The target is a Kazal-like domain-containing protein from Protacanthopterygii, possibly a single domain of it.

Target sequence: MFVCILNVVSLYQRQCFPMCYNYQLPGCPFNFEPVCGSNGVTYANECVLCDTIRETRRKILIVKCGPC

Starting nanobody, numbered sequentially rather than by an antibody scheme: QVQLVESGGGLVQPRGSLRLSCAASGFTHPIVYMSWYRQAPGKEREMVSTIKISDGYTNYSDSVKGRFTISRDNAKNTVYLHMNSLKPEDTAVYYCNALTADPVPWGQGTQVTVSS

The predicted pose of the binder on its target:
Amino acid sequence: MFVCILNVVSLYQRQCFPMCYNYQLPGCPFNFEPVCGSNGVTYANECVLCDTIRETRRKILIVKCGPC
Amino acid sequence: QVQLVESGGGLVQPRGSLRLSCAASGFTHPIVYMSWYRQAPGKEREMVSTIKISDGYTNYSDSVKGRFTISRDNAKNTVYLHMNSLKPEDTAVYYCNALTADPVPWGQGTQVTVSS
């Protein structure tokens, strides 16, 4: 389940919070269920997006299912 | 300026070996994953292998498991793809990719050709 908001800066996009606490393993499987991040980056799956949030300490939301 | 430079491609006989290199420079945020993709003529780009830079965790596509090995040299911001037991179907342009908090443009790629 996603918690989604309308980004005030980008009124034409819905942005959803990734459920990152579900991905506490050392590395992510690389199953291909891509998501597009609010930073314009395509992630192979939500787990990889969450790794990126943790490693870079940047807020990244999901703006759509599928590649950017 | 963010840059990825692929090198090491070439023409090789079946069952031969090659090592590809990908050098990363100009990144202002930590690189989280580095990956190899490939694209054969008329086909979509596909993931080959990936490595998490912080802990060395690796993944491989089923088509290359047991034949290819990804490795890293963090001191040089470089990853390698060790390709063994090469087959004609491995012929493609190989691209490096880096995953971070900002978009990273694709590099030029490096051509790998396995003769039949």

All structures and outcomes described here come from prediction, not from experimental measurement.

## Trial 1: Positions 29, 55 and 102

H29E/D55N/D102E came out ahead of the starting design in the prediction. In CDR1, a salt bridge from E29 replaced the histidine's hydrogen bond to target R58. In CDR3, D102 had only grazed target N39 and V41, whereas the longer E102 also paired with R58. In CDR2, N55 turned a faint contact with target P26 into a hydrogen bond to its backbone. Acidic side chains complement an arginine, but the gain could not be assigned to any one change. This design became the reference, against which the next changes were judged.

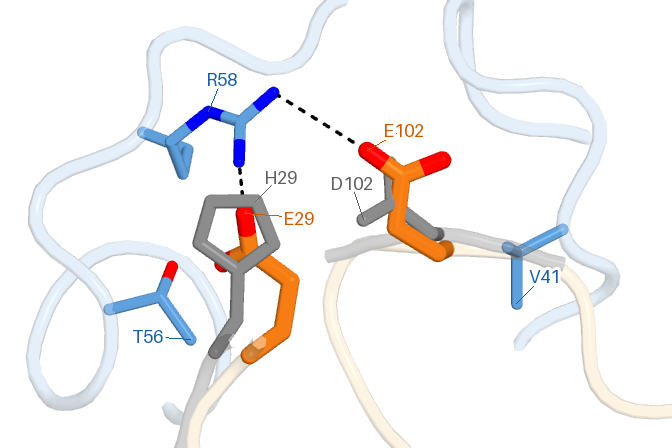
D102E and H29E near target V41, T56 and R58, with old side chains in gray, new ones in orange and target residues in blue. Dashes in these pictures mark polar contacts in a single prediction; a bond that most other predictions lack is treated as absent in the text.

## Trial 2: Positions 29, 59 and 101

E29M/N59V/A101E left the prediction about level. M29 lay against target R58 without the salt bridge, while E101 in CDR3 formed a new one to that arginine. In CDR2, V59 touched target F30 as the asparagine had, although binder M47 and S61 lost contact with that ring. Gains and losses may have cancelled, and the reference was kept.

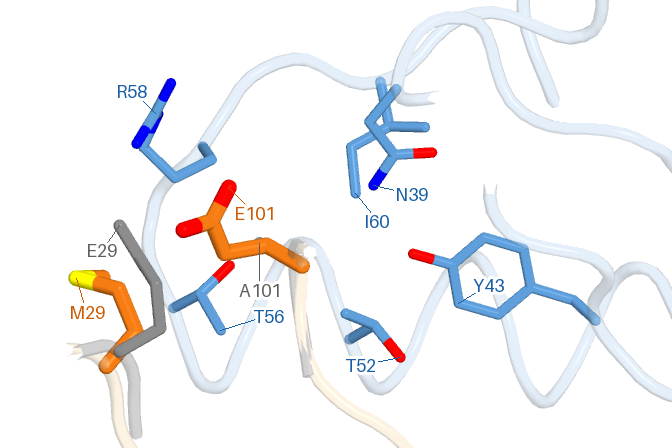
A101E and E29M near target N39, T56 and R58.

## Trial 3: Position 100

T100Y was disfavored by the calculation. The backbone of T100 in CDR3 had hydrogen-bonded to Y43, on a target strand. Y100 lost this bond and only brushed target N39, V41, Y43 and T52. The bulky ring probably shifted the loop out of bonding position, and threonine was retained.

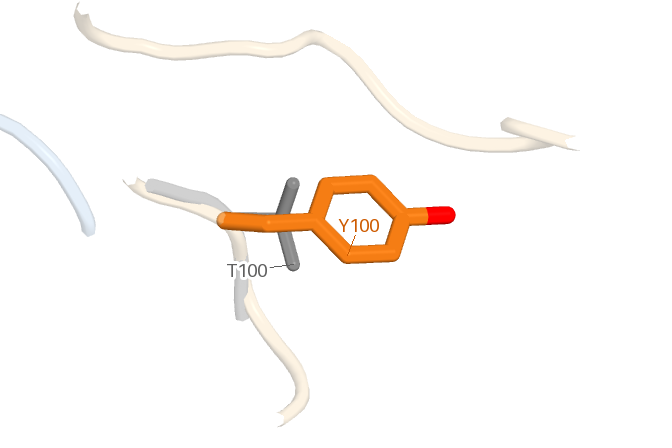
T100Y, with no target residue close enough to be drawn.

## Trial 4: Position 101

A101I gave a predicted gain. Like alanine, isoleucine made a backbone hydrogen bond to target N39 and rested against T56 and R58. With the partners unchanged, its larger side chain may simply have covered more of the threonine methyl group and the arginine's hydrocarbon stem. Binder Y33 gained contact with target F30, while N59 and S61 lost it. I101 joined the reference.

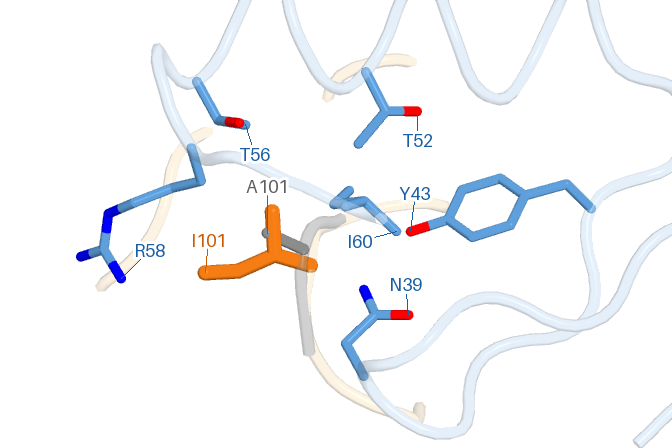
A101I among target N39, T52, T56, R58 and I60.

## Trial 5: Position 99

L99V was predicted to stabilize the complex. In the reference, this CDR3 leucine leaned only on target Y43, but the smaller valine met F30, Y43 and V48 together. Binder V32 also gained contact with target D51, and I101 exchanged target T56 for I60. A compact, branched side chain apparently let the loop settle better into this hydrophobic patch. V99 was carried forward.

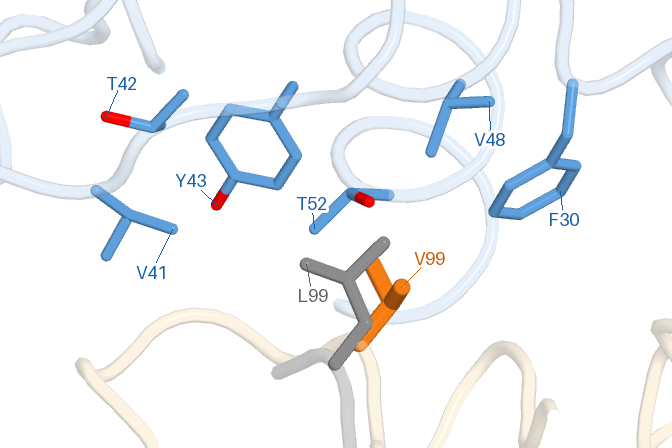
L99V beside target F30, Y43 and V48.

## Trial 6: Position 33

Y33F fell behind in the prediction. Y33 in CDR1 had hydrogen-bonded to both target D51 and the backbone of C28. Phenylalanine still lay against C28, V48 and D51 but made neither bond. Since the two residues differ only by a hydroxyl, those bonds were the likely source of tyrosine's advantage. Y33 stayed.

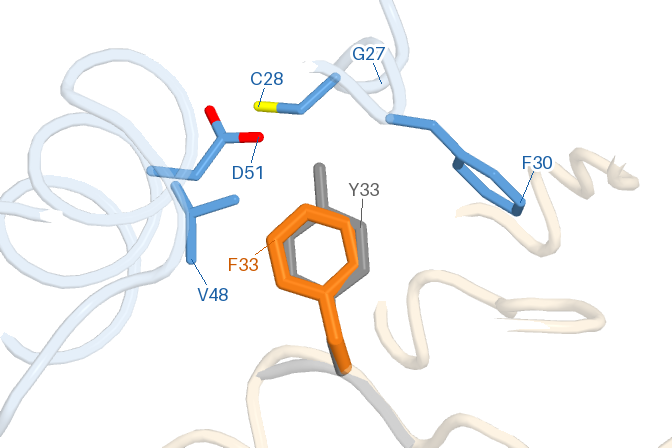
Y33F near target C28, F30, V48 and D51.

## Trial 7: Position 100

T100S made no clear difference to the prediction, and the reference stood. Serine preserved the backbone hydrogen bond to target Y43. Taken with T100Y, this suggested that the threonine methyl group was dispensable, provided the side chain left the main chain in place.

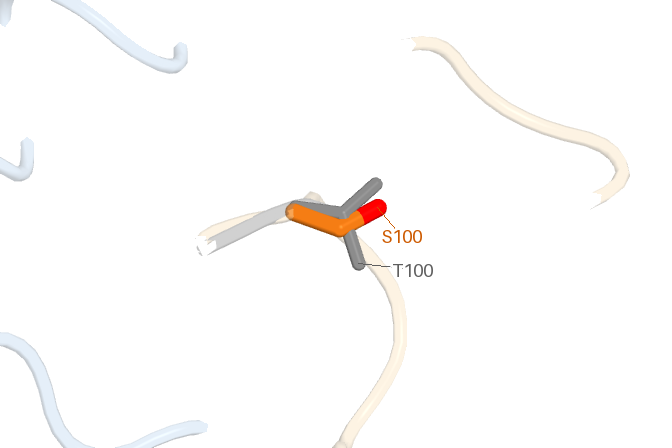
T100S, with no target residue near enough to appear.

## Trial 8: Position 59

The calculation was indifferent to N59I. N59 by now only skimmed target C28, P29 and F30. Isoleucine made firmer contact with F30, but the binder's framework residue M47 lost its own. One hydrophobic contact seemed to replace another, and the change was not adopted.

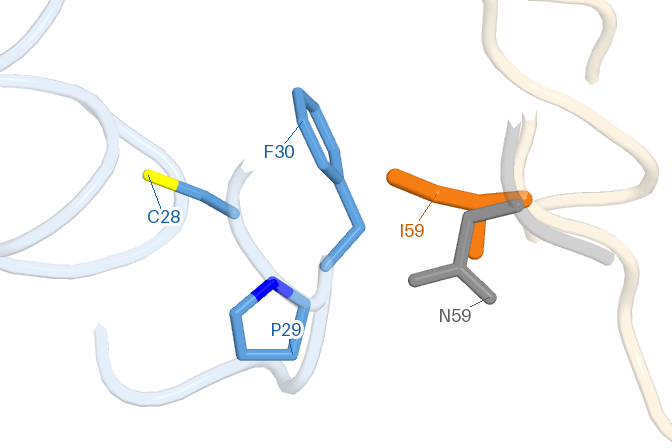
N59I beside target C28, P29 and F30.

## Trial 9: Position 102

E102D, a return to the starting residue, was neutral in the prediction. The salt bridge to target R58 seen in trial 1 was already absent from the reference, and both acids merely grazed target V41. Side-chain length seemed unimportant here, and E102 remained.

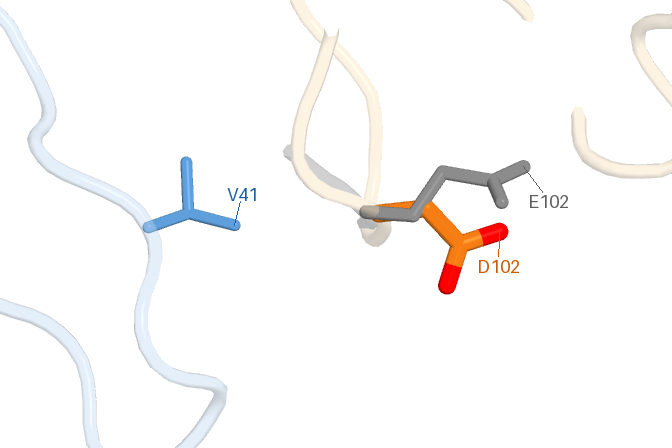
E102D next to target V41.

## Trial 10: Position 55

With N55S, the prediction held steady. Serine made a hydrogen bond to the backbone of target P26, just as asparagine had. Either small polar residue could apparently serve, and the reference kept N55.

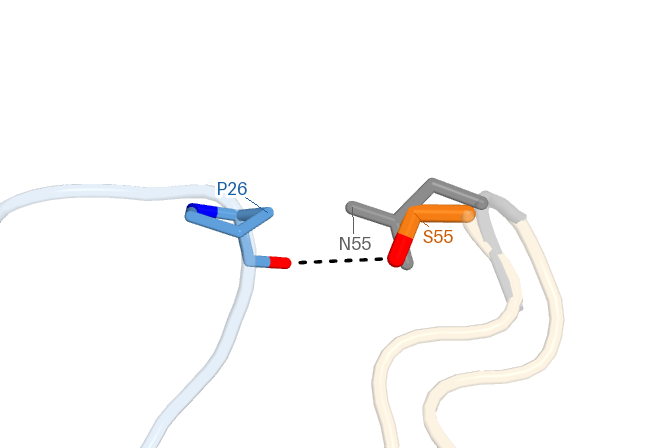
N55S next to target P26.

## Trial 11: Position 59

N59W brought neither a predicted gain nor a loss. Tryptophan replaced the asparagine's faint contacts by lying against target P29 and F30, and binder Y57 gained a hydrogen bond to the backbone of target C28. The contacts did not explain why these additions brought no benefit. The reference was unchanged.

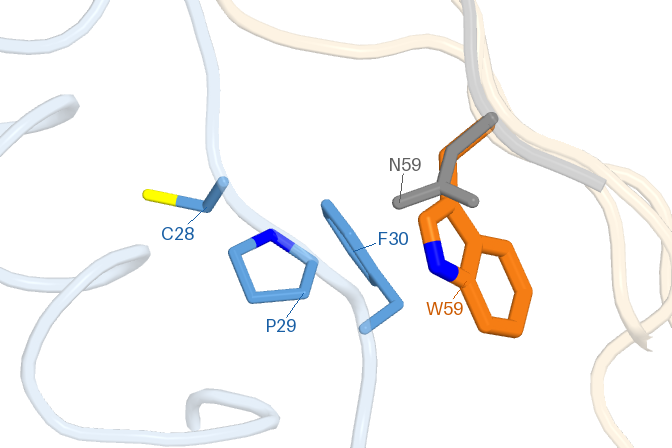
N59W beside target C28, P29 and F30.

## Trial 12: Positions 33, 57 and 101

Y33D/Y57N/I101Q produced a predicted loss and was set aside. D33 gave up the tyrosine's hydrogen bonds and placed a negative charge close to target D51. In CDR2, Y57 had covered target P26 and G27, whereas N57 found no lasting partner. Q101 hydrogen-bonded to target N39, T56 and the backbone of R58, yet this did not rescue the design. Charge repulsion and lost aromatic contacts were plausible causes, though their shares could not be separated.

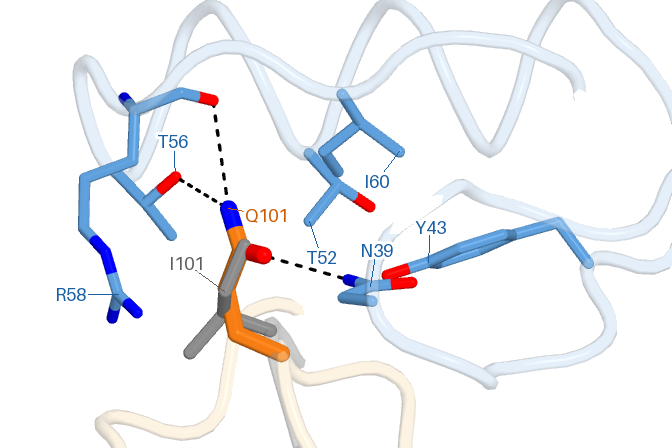
I101Q among target N39, T52, T56, R58 and I60.

## Trial 13: Position 29

E29H came out roughly even with the reference, which was retained. The restored histidine lost the salt bridge and hardly reached target R58, while binder I101 moved from target I60 to T56. The ion pair thus appeared to add little in this background.

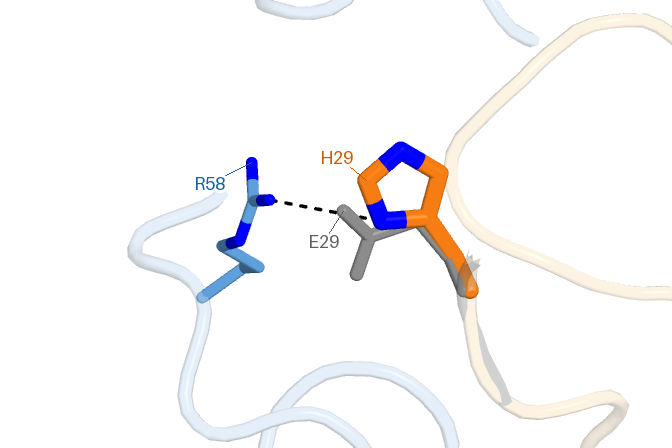
E29H next to target R58.

## Trial 14: Position 29

E29I was neither favored nor disfavored by the calculation. Isoleucine also gave up the salt bridge for a marginal contact with target R58, and binder P30 lost touch with target T56. Tolerance of a nonpolar residue supported the view that the charge was optional, perhaps because water competes with surface salt bridges. E29 stayed.

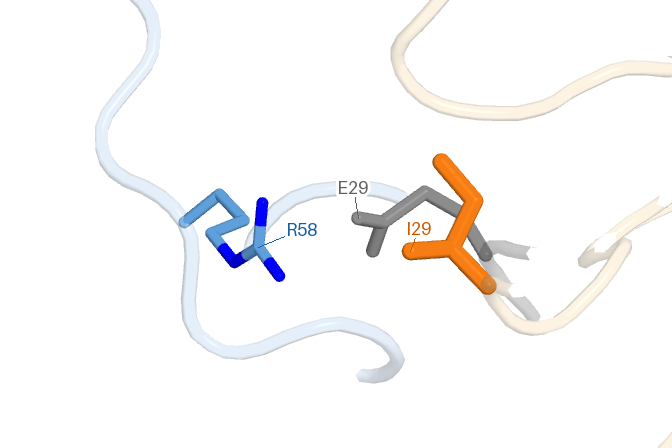
E29I next to target R58.

## Trial 15: Positions 32, 57 and 101

V32I/Y57R/I101P was predicted to destabilize the complex greatly and was discarded. In CDR1, I32 kept the valine's contacts with D51, T52 and E55 on the target helix. R57 still touched target P26 but lost G27. P101 retained the backbone bond to target N39 and the contact with R58, trading I60 for T56. These modest differences did not account for so large a loss. Crowding at position 32 or strain from proline was possible, but neither was tested alone.

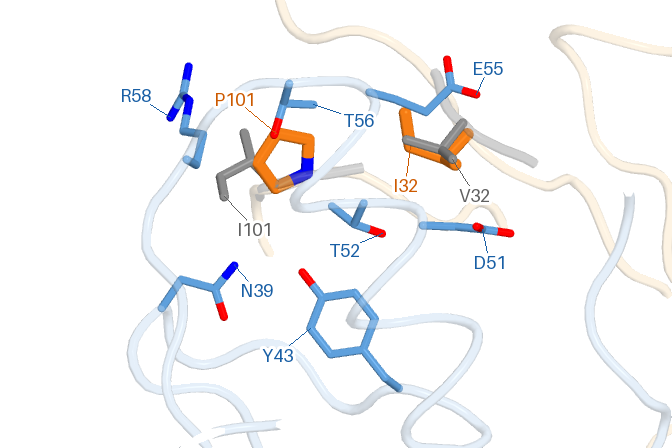
I101P and V32I near target N39, D51, T52, E55, T56 and R58.

## Trial 16: Positions 32, 50 and 103

V32N/T50D/P103M finished far behind in the prediction and was not kept. In the reference, V32 met the target helix, T50 in CDR2 touched target F30, and P103 in CDR3 touched target V41. The variant could not be placed reliably on the target, so its contacts were unknown. A more polar residue at 32, a charge beside the F30 ring or a loop loosened by losing proline could each have contributed.

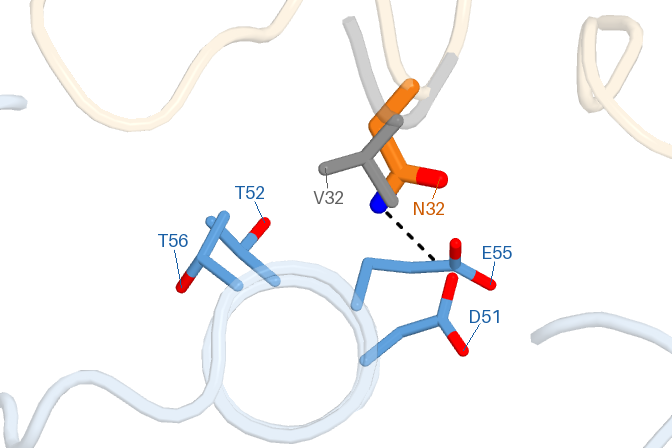
V32N near target D51, T52, E55 and T56.

## Trial 17: Position 33

Y33H was a predicted loss, so tyrosine remained. Histidine kept a hydrogen bond to target D51 but lost the bond to the C28 backbone and the contact with F30. Binder K52 also lost its hydrogen bond to the backbone of target P26. Together with Y33F, this suggested that the site needed both the reach and the hydroxyl of tyrosine to link C28 with D51.

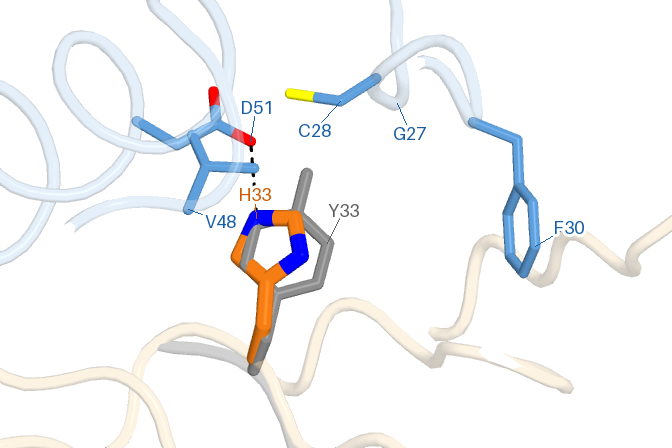
Y33H near target C28, F30, V48 and D51.

## The resulting design

The best design, from trial 5, carried H29E/D55N/L99V/A101I/D102E. It came out far ahead of the start in the prediction, with a confidently modelled interface.

Final sequence: QVQLVESGGGLVQPRGSLRLSCAASGFTEPIVYMSWYRQAPGKEREMVSTIKISNGYTNYSDSVKGRFTISRDNAKNTVYLHMNSLKPEDTAVYYCNAVTIEPVPWGQGTQVTVSS

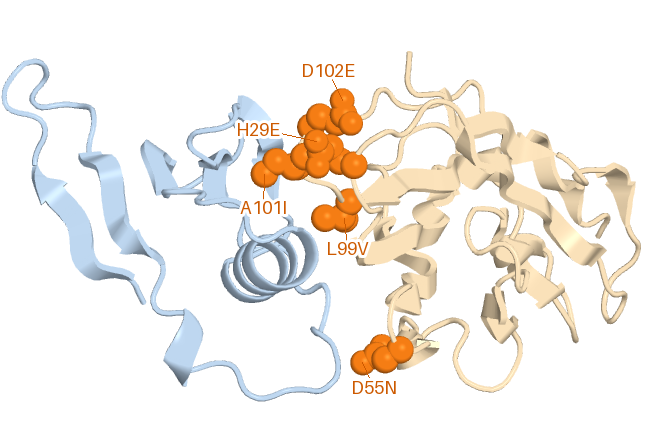
The whole final complex, with the target in pale blue, the binder in pale orange and side chains that differ from the start as orange spheres.

## What the target wants

The predictions favored tyrosine at binder position 33, bridging target D51 and the C28 backbone. In CDR3, they favored compact valine at 99 against target F30, Y43 and V48, a small residue at 100 that preserved the backbone bond to Y43, and isoleucine at 101 against R58 and I60.

The modelled interface also used binder K52, which formed salt bridges to target D51 and E55, and S54, which hydrogen-bonded to E55, but neither was varied. Binder V32, T50, Y57 and P103 supplied close surface contacts. They were changed only in combinations that fell behind, so keeping them is prudent, although their individual importance is unresolved. Binder positions 29, 55, 59 and 102 tolerated the single changes tried.

The calculations argued against replacing binder Y33 with phenylalanine or histidine and against a bulky ring at 100. Less certainly, they argued against an acid facing target D51.